Designing a minibinder against a PEGA domain-containing protein

The target is a PEGA domain-containing protein from Azospirillaceae, possibly just one domain of it: MGNNMKRLSPLAGLLALAACTAPVTTVKTVDSSPHLAVQNASVTAVLIVDGKSMGAASAYDGAKQFLTLTTGTHQVEVQDQGRRVYAETIYLGDAVTKTITVP

The starting binder is a helical miniprotein of 83 residues: SDDEEKVDWYLDSLYEWAENMPDNSEEIRKSNAEFYIKIIEKFKKHLSDRIRKKLRKHLKEAKSPIAKEILKELLEVIEKEEQ

Structure prediction before any mutation:
């Protein structure tokens, strides 16, 4: 009389705690807005972007201060005492700093 | 006068900046305040009652704290000239 019983080994000990999840590190932060800097602007010049005054053009000198804009195409003007001294259409890509130089 | 038209233009540019594109940087605010004060000081001999009325109107209508601060400083500069 033999009993053919099986080994019931409820081995639930799982110890592979390697690792947790690799968090999905967002490789890139969401938006890195572009910046505009202005060089050689007169102390009386005003920066105008997309038809709106941004105030003193010399405030955006690229050393301590930049203008933050959206990605895309912008109309950039510099006017001095009401006269246009610079005008260009520029494209700003993500995370780009563009420096314009007033002639 | 030609200088009054220039001041008029500068004041419009100030109001537009302060109301439409408020600056989050204290450094940008200070730079713009200094800029417009210097503009007013440069042209203050030619300022008319119309310009003074325009400044007071903008101060009354301004919604931005930045605009109010700068406009008050500009009015103070102009009123020293009247003494």
């Amino acid at each position: 009389m033999g009993n053919n019983m099986k080994r019931l080994s409820p081995l639930a000990g799982l110890l592979a705690l390697a690792a947790c999840t690799a968090p999905v590190t967002t490789v890139k932060t969401v938006d890195s807005s572009p910046h505009l800097a202005v060089q050689n602007a007169s102390v009386t010049a005003v920066l105008i972007v997309d038809g709106k005054s941004m105030g003193a053009a010399s405030a955006y000198d690229g050393a301590k201060q930049f203008l933050t804009l959206t990605t895309g195409t912008h109309q950039v003007e510099v006017q001095d005492q009401g006269r246009r001294v610079y005008a260009e259409t520029i494209y700003l890509g993500d995370a780009v700093t563009k420096t314009i130089t007033v002639p | 006068s030609d200088d009054e038209e220039k001041v008029d233009w500068y004041l419009d540019s100030l109001y537009e900046w302060a109301e439409n594109m408020p600056d989050n940087s204290e450094e940008i605010r200070k730079s713009n305040a200094e800029f417009y004060i210097k503009i007013i000081e440069k042209f203050k001999k030619h300022l008319s009652d119309r310009i003074r009325k325009k400044l007071r109107k903008h101060l009354k209508e301004a919604k931005s704290p930045i605009a109010k601060e700068i406009l008050k400083e500009l009015l103070e500069v102009i009123e020293k000239e009247e003494q």

The site spans target strand residues such as Val46, Ser53, Met54, Gly55 and Gln79, and loop residues including Thr44, Ala56, Gln65 and Gln81. However plausible they look, all structures and binding effects here are computed, not measured. Each trial makes one edit to the binder and is compared with the reference, the best design so far.

1. Q: Does predicted binding rise with aspartate in place of Ser31? A: No, it stays flat. Ser31, on the binder's second helix, rests against target Ala59 and hydrogen-bonds to Gln65. Aspartate only grazes them, so these contacts seem dispensable. The starting design remains the reference.

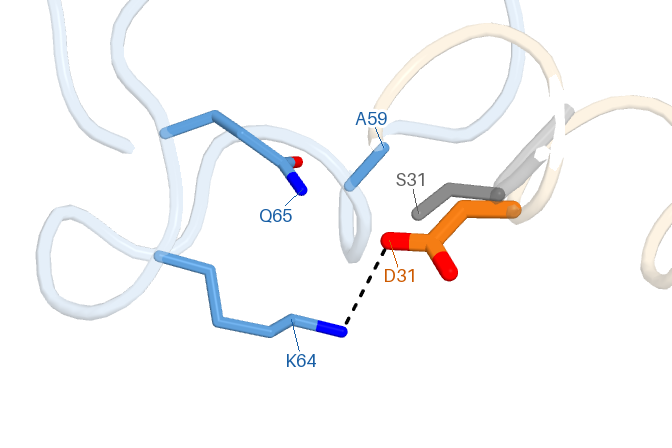
Aspartate in place of binder Ser31 near target Ala59, Lys64 and Gln65, with the old side chain gray, the new one orange and target residues blue. Only one of the repeated predictions is pictured each time, with dashes for its possible hydrogen bonds; the description keeps to bonds found in a majority of the models.

2. Q: Does phenylalanine in place of Asn32 tend to improve or spoil modelled binding? A: It spoils it badly. Asn32, on the second helix, hydrogen-bonds to the backbone of target Ala56. The ring lies against Met54 and Gly55 instead, while binder Glu16, Trp17 and Ile28 lose packing against target Ser53, Gly55 and Tyr60 respectively. Its bulk probably disturbs the fit of both helices.

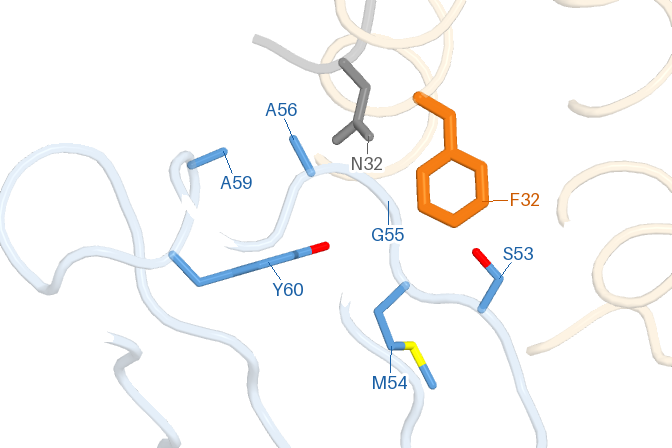
Phenylalanine in place of binder Asn32, near target Met54, Gly55 and Ala56.

3. Q: Is asparagine in place of Glu16 predicted to strengthen or weaken binding? A: It is predicted to strengthen it. This first-helix position keeps its packing and backbone hydrogen bond with target Ser53 but leaves Lys52. Binder Trp9 gains a hydrogen bond to target Gln79, and binder Asn32 gains one to the Met54 backbone, although Tyr10 and Trp17 lose some packing. A shorter, neutral side chain may let the binder settle better along the strand. This variant becomes the reference.

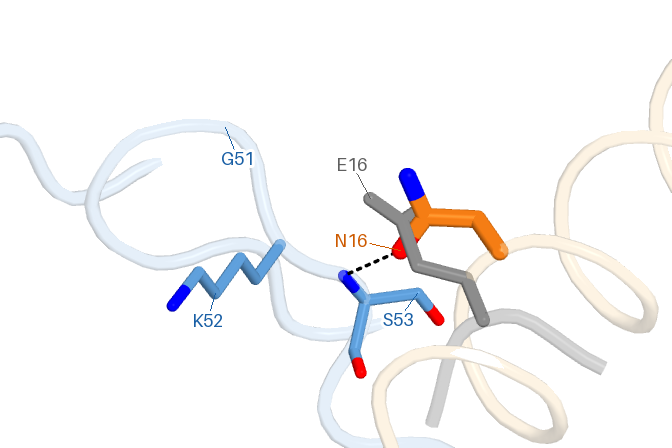
Asparagine in place of binder Glu16, near target Gly51, Lys52 and Ser53.

4. Q: Is affinity likely to be gained or lost with aspartate in place of Ser13? A: Likely neither; predicted affinity holds. On the first helix, aspartate preserves the serine's hydrogen bond to target Ser53 and adds contact with Val46. Either small polar residue appears to serve, and Ser13 stays.

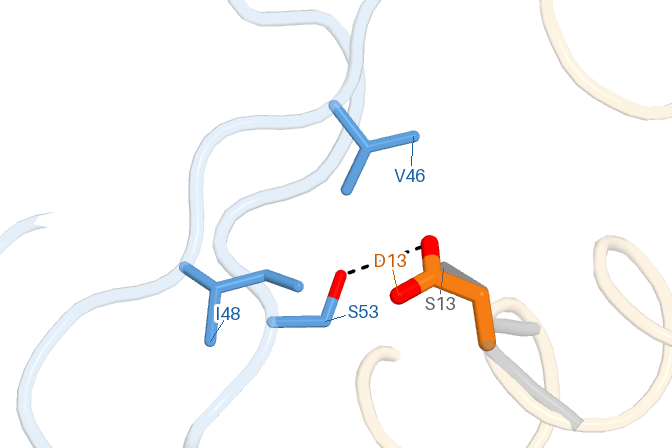
Aspartate in place of binder Ser13, near target Val46, Ile48 and Ser53.

5. Q: Does computed binding rise with lysine in place of Asn16? A: No, it falls sharply. Lysine gives up the hydrogen bond to the target Ser53 backbone and scarcely reaches that residue. Binder Asn32 also loses its bond to Met54 and its packing on Gly55. A long, positive side chain seems poorly suited to bonding with this strand, perhaps partly because target Lys52 is nearby.

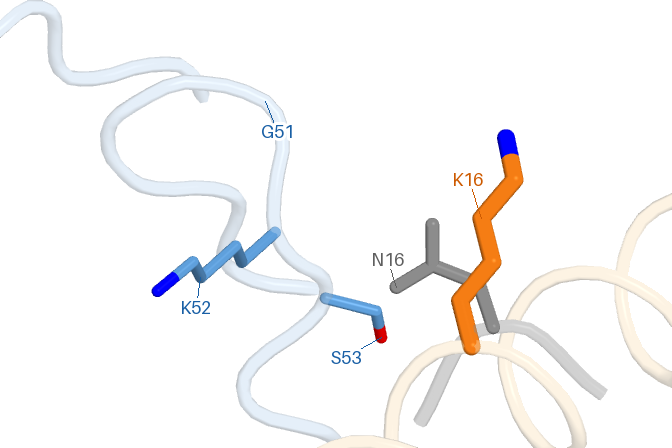
Lysine in place of binder Asn16, near target Gly51, Lys52 and Ser53.

6. Q: Would glycine in place of Asn32 improve or spoil predicted binding? A: It seems to do neither. The hydrogen bonds to the backbone of target Met54 and Ala56 disappear, along with packing on Gly55. Since these can be spared, the earlier trouble with phenylalanine more likely comes from crowding than from lost bonding. Asn32 stays.

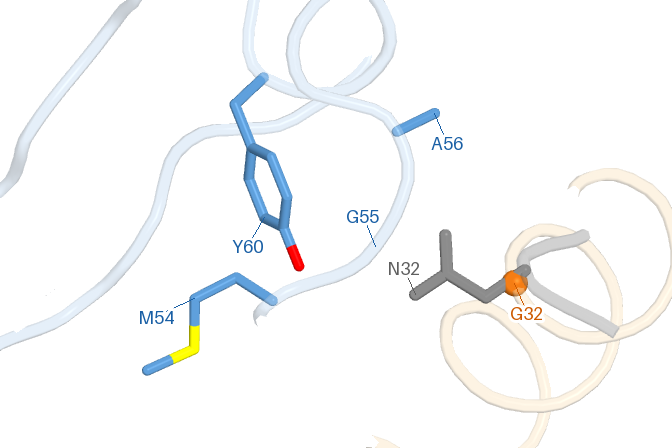
Glycine in place of binder Asn32, near target Met54, Gly55 and Ala56.

7. Q: Is leucine in place of Tyr36 predicted to strengthen or weaken binding? A: It is predicted to weaken it greatly. Tyr36, on the second helix, lies against target Gly55, whereas leucine makes no lasting contact. The hydrogen bonds from binder Trp9 to Gln79 and from binder Asn32 to Met54 also vanish. Glycine leaves the backbone exposed, and a flat ring probably covers it better than a shorter, branched side chain.

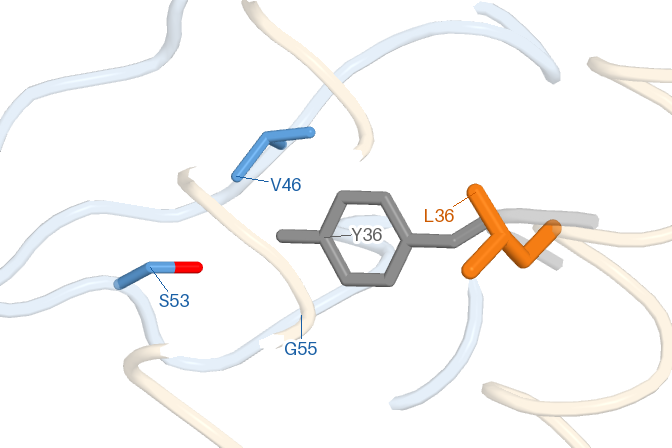
Leucine in place of binder Tyr36, near target Val46, Ser53 and Gly55.

8. Q: With threonine in place of Ile28, is the binder likely to gain or lose affinity? A: It is likely to gain affinity. Ile28, on the second helix, merely packs against target Gln65, while threonine hydrogen-bonds to it. A hydroxyl plausibly suits this polar loop residue better than a hydrocarbon does. The variant, carrying Asn16 and Thr28, becomes the reference.

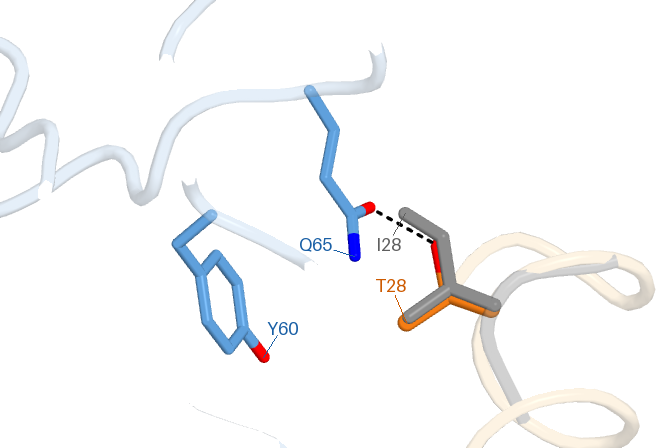
Threonine in place of binder Ile28, near target Tyr60 and Gln65.

9. Q: Does modelled binding rise with phenylalanine in place of Trp9? A: No, it stays level. The smaller ring on the first helix still covers target Val46, Gln79, Gln81 and Gly82, but cannot form tryptophan's hydrogen bond to Gln79. Aromatic packing appears to matter more than that bond. Trp9 stays.

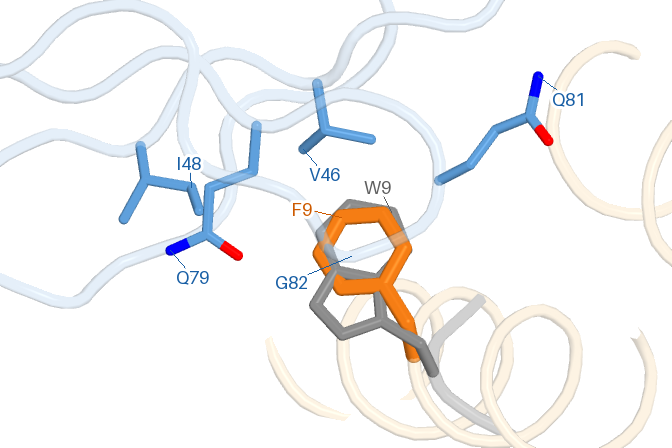
Phenylalanine in place of binder Trp9, near target Val46, Gln79, Gln81 and Gly82.

10. Q: Does glutamate in place of Tyr36 tend to improve or spoil predicted binding? A: It spoils it severely. In the reference, the tyrosine lies across target Val46 and Gly55. With glutamate, the binder has no reliably predicted position on the target, so new contacts cannot be described. A charge is presumably a poor substitute for a ring on this nonpolar patch.

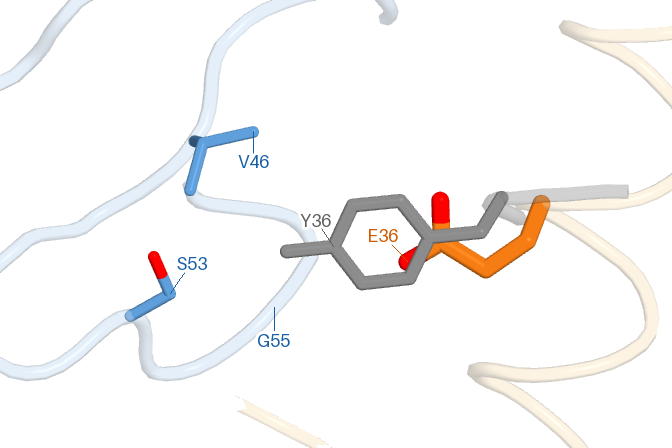
Glutamate in place of binder Tyr36, laid onto the reference's pose near target Val46, Ser53 and Gly55.

11. Q: Is lysine in place of Glu69 predicted to strengthen or weaken binding? A: Neither; predicted binding stays about the same. This position is on the binder's fourth helix, and neither side chain keeps contact with the target, which probably explains why reversing the charge matters so little. Glu69 stays.

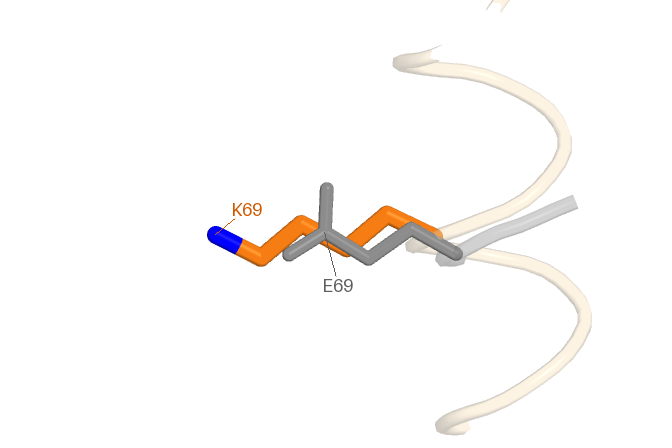
Lysine in place of binder Glu69, with no target residue close enough to draw.

12. Q: Is phenylalanine in place of Tyr36 likely to gain or lose affinity? A: Likely neither; affinity is expected to hold. Phenylalanine packs against target Val46 and Gly55 just as tyrosine does. This suggests that the ring does the work and the hydroxyl is optional. Tyr36 stays.

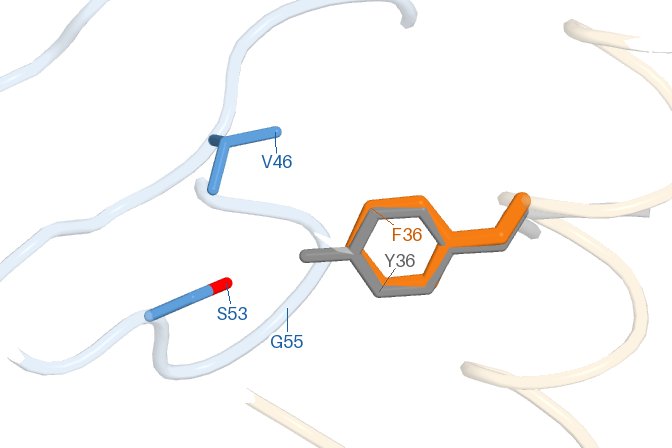
Phenylalanine in place of binder Tyr36, near target Val46, Ser53 and Gly55.

13. Q: Does predicted binding rise with threonine in place of Asn32? A: No, it stays flat. Threonine only brushes target Met54 and Gly55, without asparagine's backbone hydrogen bonds. Binder Phe35 picks up contact with Gly55, while binder Tyr10 loses its bond to the Gln81 backbone. As with glycine, a small residue seems acceptable here. Asn32 stays.

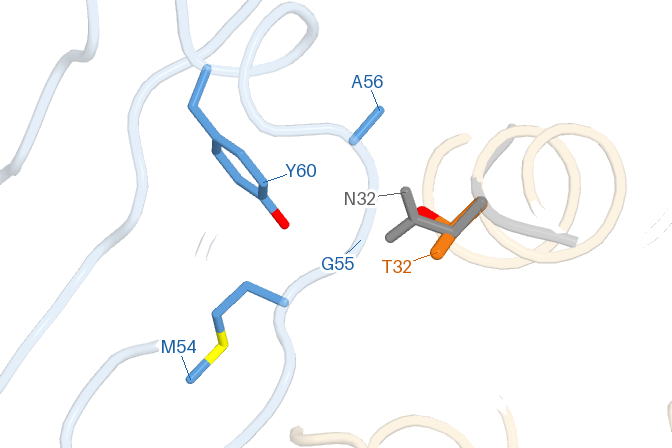
Threonine in place of binder Asn32, near target Met54, Gly55 and Ala56.

14. Q: Would tryptophan in place of Phe35 improve or spoil computed binding? A: It seems to do neither. The larger ring on the second helix keeps the packing against target Thr44, Val46 and Ala56, reaches Ala45 and hydrogen-bonds to the Val43 backbone. Binder Tyr10, however, loses its bond to the Gln81 backbone, so gains and losses may cancel. Phe35 stays.

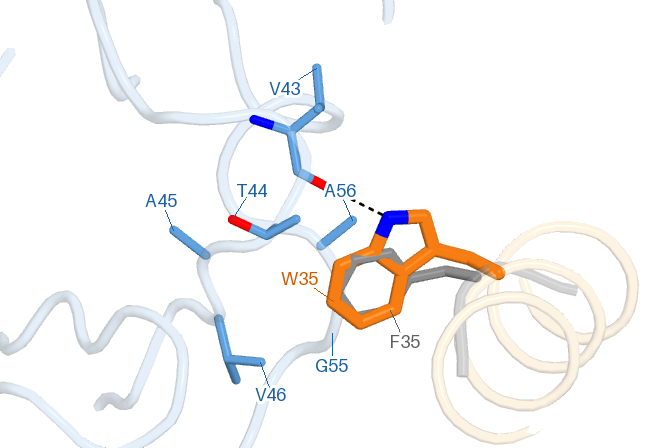
Tryptophan in place of binder Phe35, near target Val43, Thr44, Ala45, Val46 and Ala56.

15. Q: Is glutamine in place of Tyr36 predicted to strengthen or weaken binding? A: It is predicted to weaken it greatly. The ring over target Val46 and Gly55 is gone, and no dependable arrangement of the complex emerges. Because glutamine is neutral, glutamate's charge is unlikely to be the whole problem; the missing ring is the common factor.

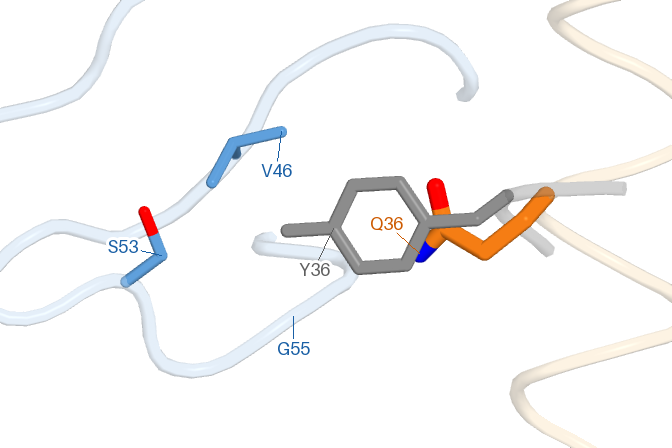
Glutamine in place of binder Tyr36, laid onto the reference's pose near target Val46, Ser53 and Gly55.

16. Q: Is affinity likely to be gained or lost with glutamate in place of Lys6? A: It is likely to be lost. Lys6, early in the first helix, packs against target Gln81 and hydrogen-bonds to it. Glutamate keeps only the packing, which suggests that lysine's hydrogen-bond donor is useful here. Lys6 stays.

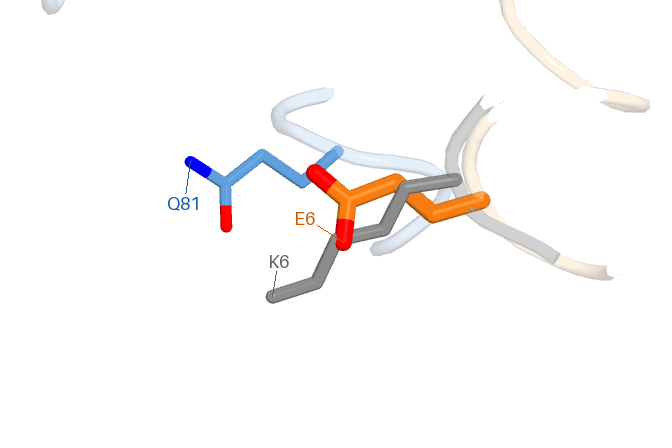
Glutamate in place of binder Lys6, near target Gln81.

17. Q: Does modelled binding rise with tryptophan in place of Tyr36? A: No, it falls, though less steeply than with leucine, glutamate or glutamine. Tryptophan makes only glancing contact with target Val46, Ser53 and Gly55, and binder Asn16 loses a hydrogen bond to the Gly51 backbone. The fused rings are probably the wrong shape to sit where tyrosine does. The reference is unchanged.

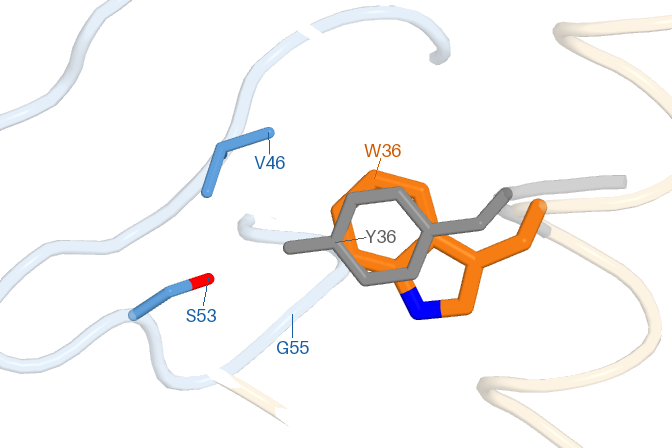
Tryptophan in place of binder Tyr36, near target Val46, Ser53 and Gly55.

The best design overall comes from trial 8 and carries asparagine in place of Glu16 and threonine in place of Ile28. It is predicted to bind far better than the starting design, with a confidently modelled interface: SDDEEKVDWYLDSLYNWAENMPDNSEETRKSNAEFYIKIIEKFKKHLSDRIRKKLRKHLKEAKSPIAKEILKELLEVIEKEEQ

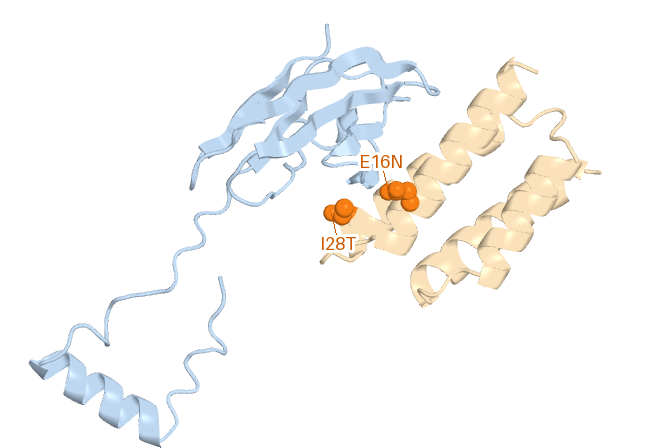
The final complex, with the target pale blue, the binder pale orange and the changed side chains, Asn16 and Thr28, as orange spheres.

The predictions favor aromatic packing around target Val46, bordered by polar contacts. Binder position 36 is especially demanding: it needs tyrosine or phenylalanine over Val46 and Gly55, while positions 9 and 35 accept either phenylalanine or tryptophan. Among the polar contacts, the predictions favor asparagine at 16 against the target Ser53 backbone, serine or aspartate at 13, threonine at 28 beside Gln65, and lysine at 6 beside Gln81. Position 32 accepts asparagine, threonine or glycine. Binder Tyr10, Trp17 and Ile39 also meet the target but are untested.

The edits to avoid, on these predictions, are a bulky ring at 32, lysine at 16, glutamate at 6, and tryptophan or a non-aromatic side chain at 36.